Client: My target is a lipoyl-binding domain-containing protein from Amycolatopsis: MESGIRVSVESAEPALAGTVVCVVRCLGGPVSVGDVFELATLEHDADAPIDLRVTSIQRYDHAVDSLEPPHTAKLELKGQGMSLLARARELRGSAGAGHAGFCRWSGS

The starting binder is a nanobody: QVQLQESGGGLVQPGGSLRLSCAASGTTSRIRGGGWYRQAPGKERELVASILRDGEAAYAESVEGRFTISRDNVKNTLYLQMNSLKPEDTAMYYCRDRVTGSWGQGTQVTVSS

Structure prediction before any mutation:
Amino acid sequence: MESGIRVSVESAEPALAGTVVCVVRCLGGPVSVGDVFELATLEHDADAPIDLRVTSIQRYDHAVDSLEPPHTAKLELKGQGMSLLARARELRGSAGAGHAGFCRWSGS
Amino acid sequence: QVQLQESGGGLVQPGGSLRLSCAASGTTSRIRGGGWYRQAPGKERELVASILRDGEAAYAESVEGRFTISRDNVKNTLYLQMNSLKPEDTAMYYCRDRVTGSWGQGTQVTVSS
Repeated sequence: MESGIRVSVESAEPALAGTVVCVVRCLGGPVSVGDVFELATLEHDADAPIDLRVTSIQRYDHAVDSLEPPHTAKLELKGQGMSLLARARELRGSAGAGHAGFCRWSGS
Repeated sequence: QVQLQESGGGLVQPGGSLRLSCAASGTTSRIRGGGWYRQAPGKERELVASILRDGEAAYAESVEGRFTISRDNVKNTLYLQMNSLKPEDTAMYYCRDRVTGSWGQGTQVTVSS
């Protein structure tokens, strides 16, 4: 179950607590709270490194835990590269399978 | 509970090369996405390179064309090949496992004549 996370960025604006809120469409997922975006594709097709963690996901003004394609949501993001989001077209990261891998059944 | 150990730093003349390694241990989970950061004295830690699980990478403008990030999933090791080193590259270099947020201890790179 190792697919990357990928969203298109429709808009981005600074928010309180030093975060950025982005309106995104999920292109590859699911995207979960706690997942990390690692690469941004900017408007001039340049790729930039980022380290942006999803701190919340909202759909229809309600917090949700995950976002699947083809749905849209507001993502709250924090970390390195927030200033690039105004120029970003797409964000990508490795899948959150690290949670699944670390949370494997430990019973015998 | 990933433990990360950077290595490969050292003293090098301008124009020289170094290859940094970041080995992960302490769990069967792999470094899936990864990044190299650096921190010069008196400055904030900055992200210099990222790599996705599929091998696609991106670089800070200051190092693009000179540094190459790569990953060996079998050895669970992240690499940074640094060529054409400049005095401005002098810093403590860190890797980070972005799934767990773990940091390594760092390896010093010093570029001076």

How does it sit?

Consultant: All structures and binding effects here are computed predictions, not laboratory measurements. Numbering runs sequentially along each chain, without an antibody scheme.

In the binder's CDR2, Ser50 hydrogen-bonds to the backbone of target Glu38, Leu52 rests against target Glu38, Leu39, Arg92 and Gly93, and Glu56 forms a salt bridge with target Arg92. From CDR3, Arg96 pairs with target Asp51, and Arg98 with target Glu38 and Asp51. Framework residues Tyr37 and Leu47 meet the target around Pro49 to Asp51. This design is our first reference, the best so far against which a mutant is judged.

Client: Is the mutant with proline in place of Ser50 a downgrade?

Consultant: Yes, a large predicted downgrade. Serine bonds to the backbone of target Glu38 and lies against target Pro49, whereas the mutant has no reliable docking position. Proline cannot donate a hydrogen bond and constrains the backbone, and either could be responsible.

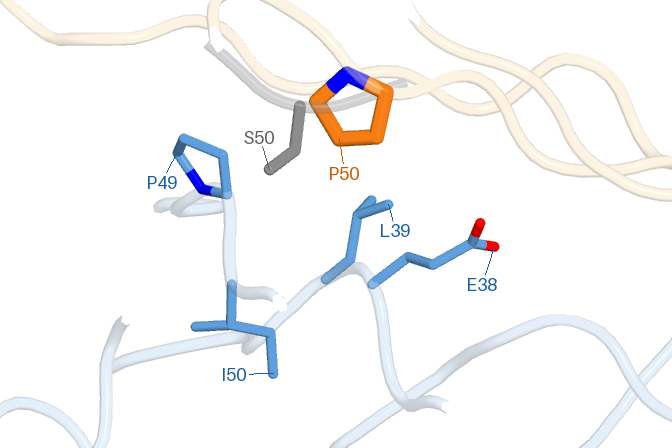
Proline in place of Ser50 near target Glu38 and Pro49, with the old side chain gray, the new one orange and the target blue. Each close-up shows one of several predicted models, with close polar atoms joined by dashes; a bond that most other predictions lack is treated as absent in the text.

Client: What is the expected outcome of tyrosine in place of Arg32, asparagine in place of Tyr59 and serine in place of Arg98?

Consultant: Probably improved binding, so this mutant becomes the reference. Arg98's salt bridges give way to a serine that hydrogen-bonds to target Glu38 and touches target Val36. In CDR1, position 32 loses its backbone bond to target Ser94, while position 59 in CDR2 only grazes the target before and after. The binder also shifts, bringing its Tyr37 against target Gln80. With three swaps together, none can take the credit.

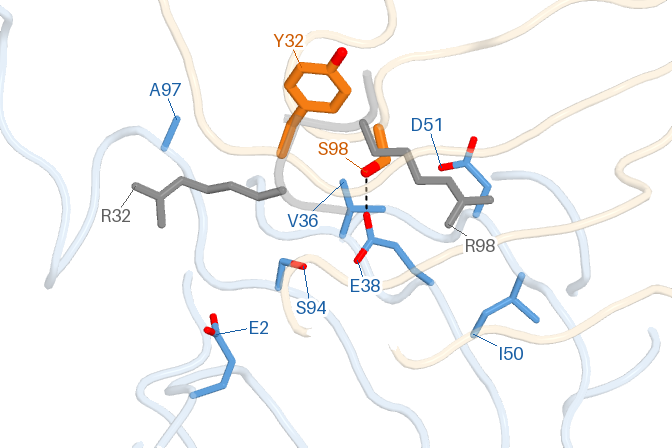
Serine in place of Arg98 and tyrosine in place of Arg32, with target Val36, Glu38, Asp51 and Ser94.

Client: What does aspartate in place of Leu52 do to binding?

Consultant: Predicted binding becomes much weaker. Leucine covers target Leu39 and its neighbours, and with aspartate no convincing complex forms. The likely cost is losing a hydrophobic contact while putting a negative charge beside target Glu38.

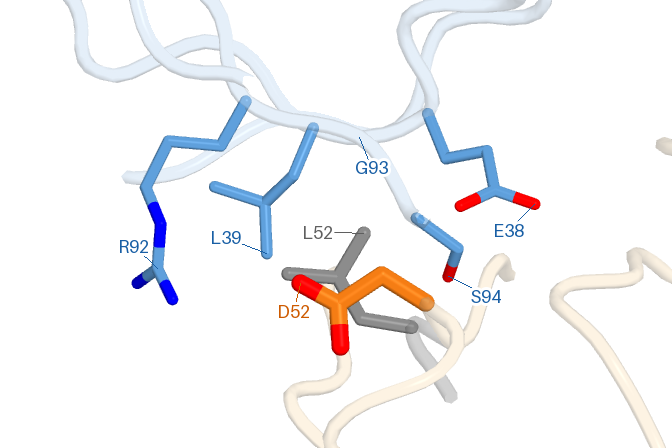
Aspartate in place of Leu52, overlaid on the reference pose, with target Glu38, Leu39 and Arg92.

Client: Should alanine in place of Ser29 be avoided?

Consultant: Not necessarily; it is predicted to be about neutral, and the reference stays. This CDR1 serine touches target Trp105, and alanine makes no lasting contact, suggesting that the interaction contributes little.

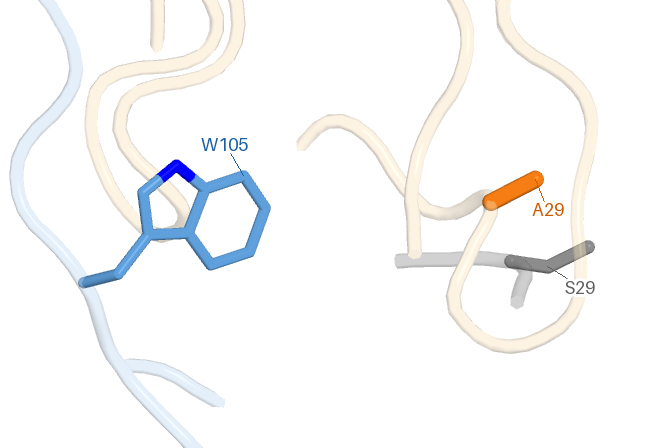
Alanine in place of Ser29, with target Trp105.

Client: Is arginine in place of Glu56 a step down from the reference?

Consultant: No, it is a large predicted upgrade and becomes the new reference. Glutamate offers a salt bridge to target Arg92. Arginine bridges to target Asp47 instead, hydrogen-bonds to target Thr41, and lies along target Leu39 and Arg92. Its long chain and broad charged tip seem to gain enough to outweigh having another positive charge close by.

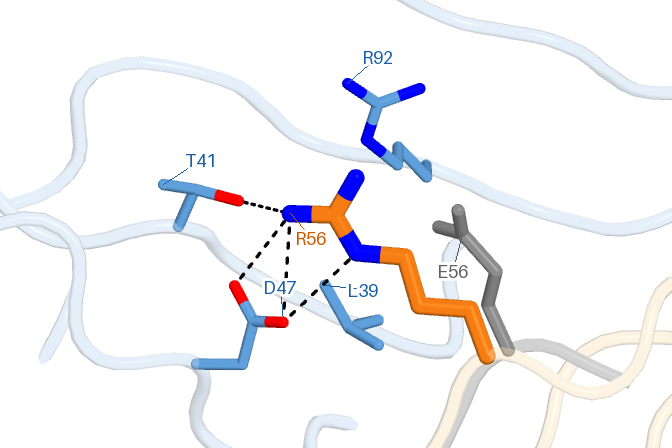
Arginine in place of Glu56, with target Leu39, Thr41, Asp47 and Arg92.

Client: What should I expect from glutamine in place of Leu52?

Consultant: Probably greatly diminished binding. Glutamine still touches target Leu39 and Arg92, and adds hydrogen bonds to target Glu38 and the backbone of Arg92, but loses leucine's contact with target Gly93. Those bonds apparently cannot replace a well-fitted hydrophobic side chain.

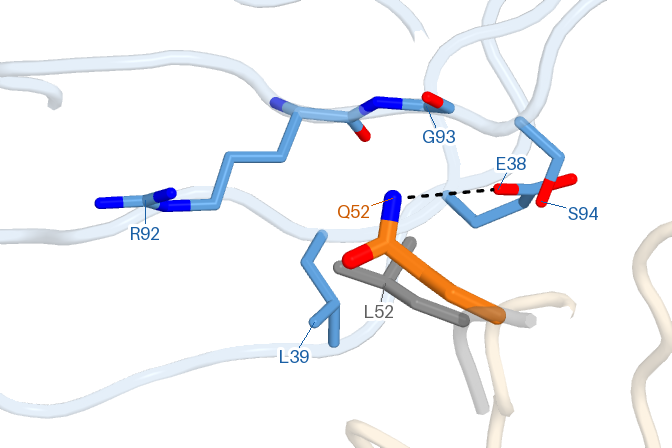
Glutamine in place of Leu52, with target Glu38, Leu39, Arg92 and Gly93.

Client: What consequence does asparagine in place of Gly33 have?

Consultant: Binding becomes much weaker in the prediction. This CDR1 glycine only brushes target Glu38 and Ser94, while asparagine presses against Glu38 and hydrogen-bonds to it. Meanwhile binder Leu52 loses target Glu38 and Gly93, and binder Arg53 loses its backbone bond to target Ser94. The new bond may come at the expense of CDR2's fit.

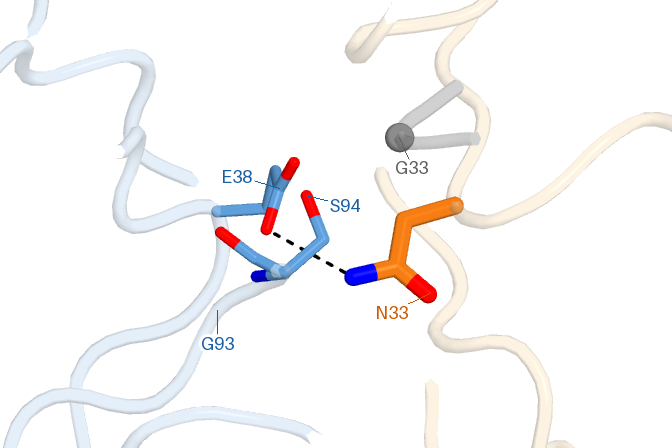
Asparagine in place of Gly33, with target Glu38, Gly93 and Ser94.

Client: Should I avoid combining serine in place of Gly33, leucine in place of Ser98 and isoleucine in place of Val99?

Consultant: Yes, predicted binding drops sharply. In the reference, Gly33 skims the target, Ser98 bonds to target Glu38 and Val99 rests on target Gly96. The mutant finds no dependable pose. Leucine cannot make serine's hydrogen bond, but any of the three swaps could be at fault.

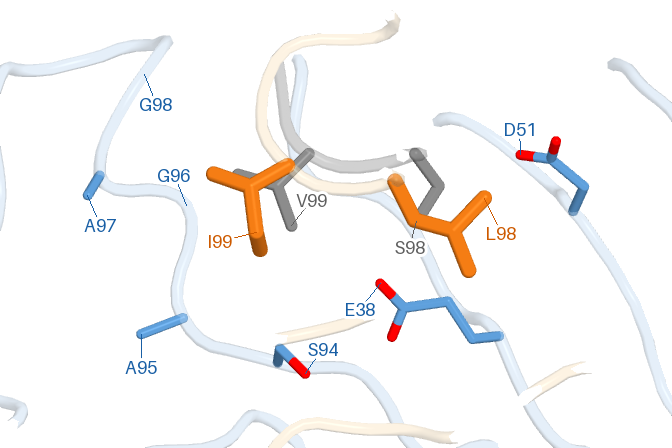
Isoleucine in place of Val99 and leucine in place of Ser98, overlaid on the reference pose, with target Glu38 and Gly96.

Client: Does lysine in place of Arg56 count as a downgrade?

Consultant: Yes, a clear predicted downgrade. Lysine keeps the salt bridge to target Asp47 and the contact with target Leu39, but loses the bond to target Thr41 and the packing against target Arg92. A new salt bridge from binder Asp54 to that Arg92 does not make up the difference. Arginine's shape and extra hydrogen-bond donors therefore seem to matter beyond its charge.

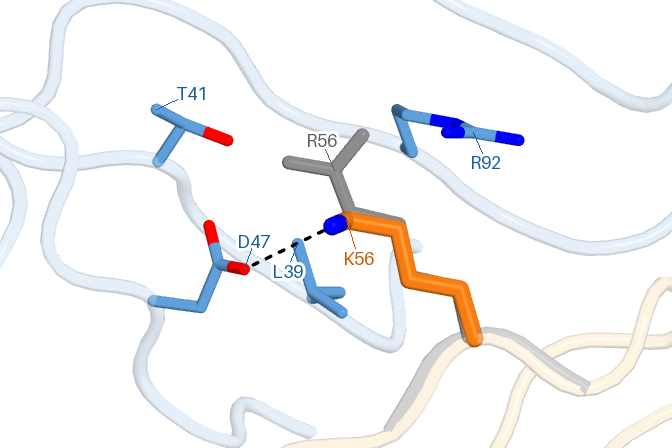
Lysine in place of Arg56, with target Leu39, Thr41, Asp47 and Arg92.

Client: What is the expected outcome of isoleucine in place of Leu52?

Consultant: Probably diminished binding. Isoleucine keeps target Glu38, Leu39 and Arg92 but misses Gly93, and the binder shifts. The design falls behind despite new hydrogen bonds from binder Leu47 to target Gln80 and binder Arg53 to target Ser94. Isoleucine is similarly hydrophobic but branches closer to the backbone, so this spot appears to select for shape too.

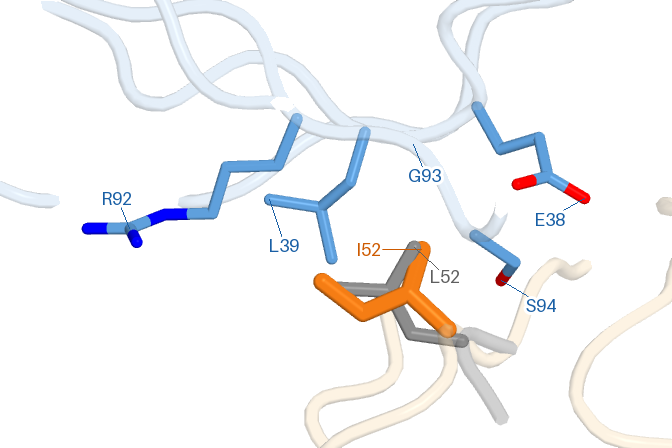
Isoleucine in place of Leu52, with target Glu38, Leu39, Arg92 and Gly93.

Client: How is binding affected by lysine in place of Arg30, asparagine in place of Ser50 and tryptophan in place of Asp54?

Consultant: Predicted binding is essentially unchanged, so the reference stands. Position 30 has no stable contact either way. Asparagine preserves serine's contacts and adds a bond to the backbone of target Ile50. Tryptophan reaches target Glu2 and Ser3, where aspartate has no steady partner, while binder Ala58 loses target Leu39. Asparagine looks tolerable at 50, although gains and losses could be cancelling.

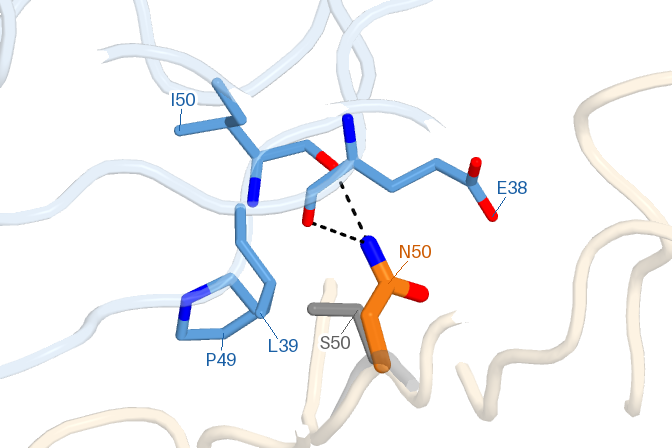
Asparagine in place of Ser50, with target Glu38, Pro49 and Ile50.

Client: Is asparagine in place of Ser98 one to avoid?

Consultant: Yes, binding is predicted to drop. Both residues hydrogen-bond to target Glu38, but asparagine leans on that glutamate and gives up serine's contact with target Val36. Binder Leu47 gains a backbone bond to target Gln80, to no net benefit. The smaller serine may simply fit better.

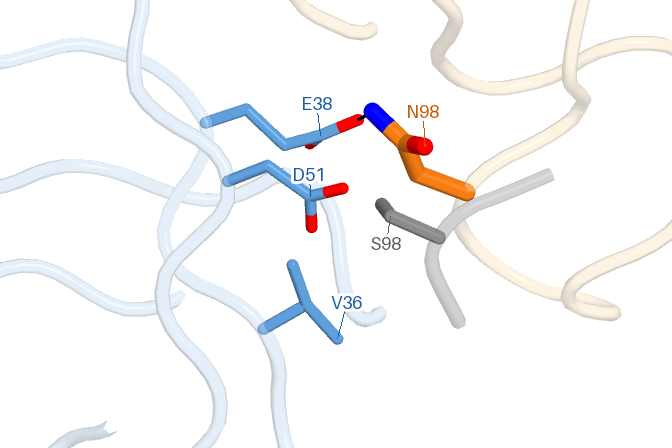
Asparagine in place of Ser98, with target Val36, Glu38 and Asp51.

Client: Would leucine in place of Ser50 be a downgrade?

Consultant: Yes, a large one by prediction, with no trustworthy pose. Like proline, leucine has no side-chain donor for the backbone of target Glu38. Serine and asparagine both supply one, which suggests that this bond matters.

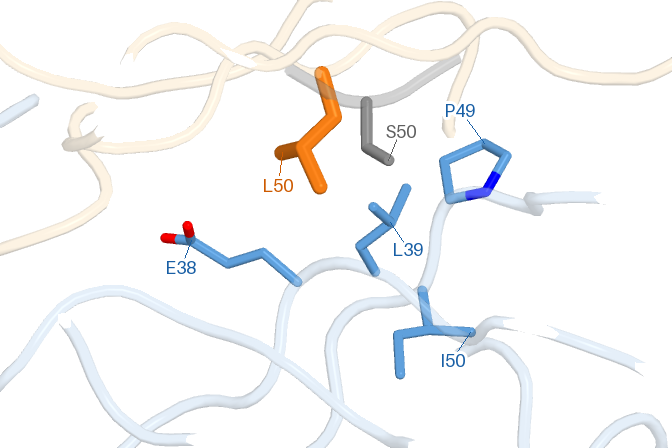
Leucine in place of Ser50, with target Glu38, Pro49 and Ile50.

Client: What outcome is expected with leucine in place of Gly33?

Consultant: Probably unchanged binding, and the reference is kept. Glycine's faint contacts disappear and leucine makes no steady ones. Binder Tyr32 picks up target Glu38 as binder Leu52 loses it, and binder Leu47 bonds to target Gln80. Bulk alone thus cannot explain asparagine's result here, and the contacts do not fully account for the difference.

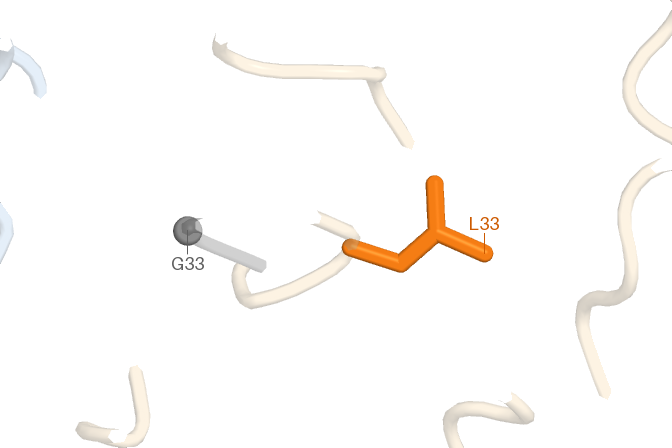
Leucine in place of Gly33, with the earlier binder overlaid on the new pose and no target residue near enough to draw.

Client: What follows from tryptophan in place of Tyr32, aspartate in place of Ser50 and leucine in place of Arg56?

Consultant: Modelled binding becomes much weaker, with no settled pose. In the current reference, Tyr32 touches target Ala97 and bonds through its backbone to target Ser94, so all three swaps alter contact residues. Aspartate brings negative charge near target Glu38, and leucine cannot pair with target Asp47 or Thr41. Both are plausible causes, but neither is isolated.

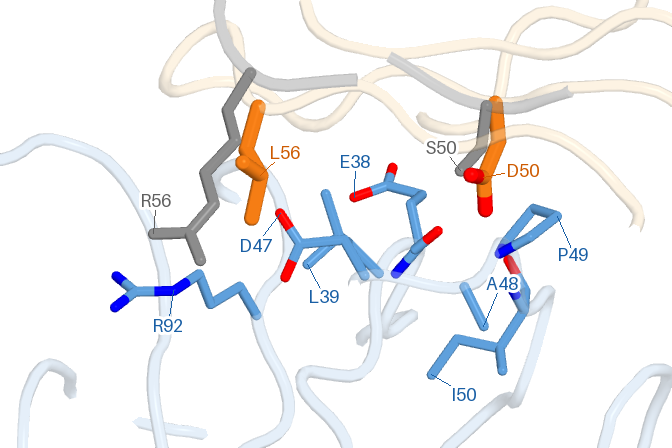
Aspartate in place of Ser50 and leucine in place of Arg56, overlaid on the reference pose, with target Glu38, Asp47 and Pro49.

Client: Should I avoid lysine in place of Tyr32, alanine in place of Leu52 and valine in place of Arg56 together?

Consultant: Yes, expected binding falls steeply, and the mutant cannot be placed with confidence. Alanine and valine are probably too short to cover target Leu39 and Arg92 as leucine and arginine do, and lysine removes the aromatic ring near target Ala97. Their separate shares are unknown.

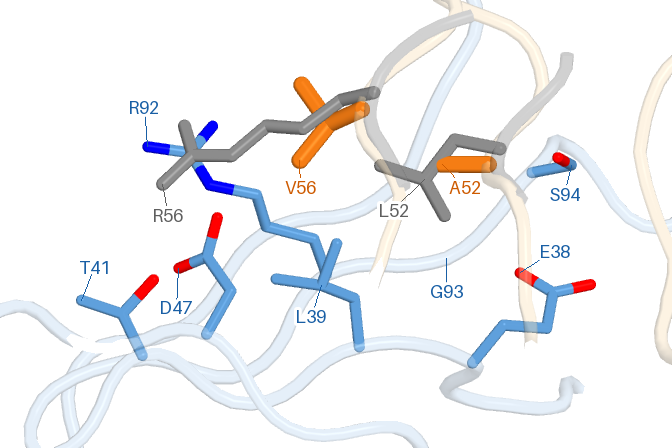
Alanine in place of Leu52 and valine in place of Arg56, overlaid on the reference pose, with target Leu39, Asp47 and Arg92.

Client: Which design comes out best overall?

Consultant: The one carrying tyrosine in place of Arg32, arginine in place of Glu56, asparagine in place of Tyr59 and serine in place of Arg98. It has a confidently modelled interface and is predicted to bind far better than the start.

Its sequence is: QVQLQESGGGLVQPGGSLRLSCAASGTTSRIYGGGWYRQAPGKERELVASILRDGRAANAESVEGRFTISRDNVKNTLYLQMNSLKPEDTAMYYCRDSVTGSWGQGTQVTVSS

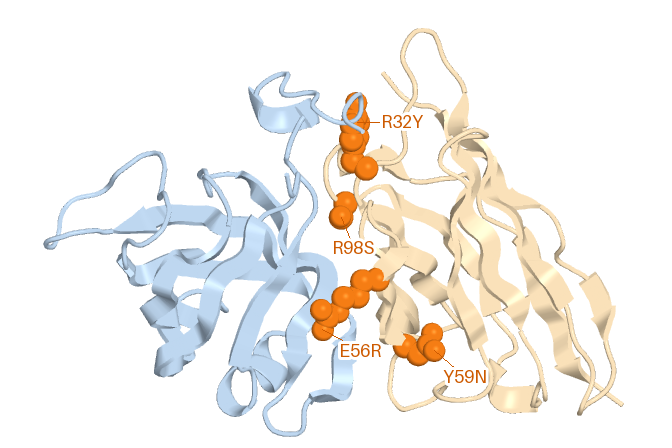
The final complex, with the target pale blue, the binder pale orange and the side chains that differ from the start as orange spheres.

Client: So what does this target want from a binder?

Consultant: The predictions favor three CDR2 features. Position 52 prefers leucine, fitted against target Leu39, Arg92 and Gly93. Position 56 prefers arginine, reaching both target Asp47 and Thr41. Position 50 suits a small, uncharged hydrogen-bond donor facing the backbone of target Glu38.

In CDR3, they favor serine over asparagine at 98, beside target Val36 and Glu38. Binder Tyr37, Leu47, Ala58 and Arg96 hold the target's stretch from Asp47 to Asp51, though no swap tests their importance.

They disfavor polar or differently branched replacements at 52, proline or leucine at 50, glutamate or lysine at 56, and asparagine at 33. An added hydrogen bond is a poor predicted trade here when it disturbs the packing around binder Leu52.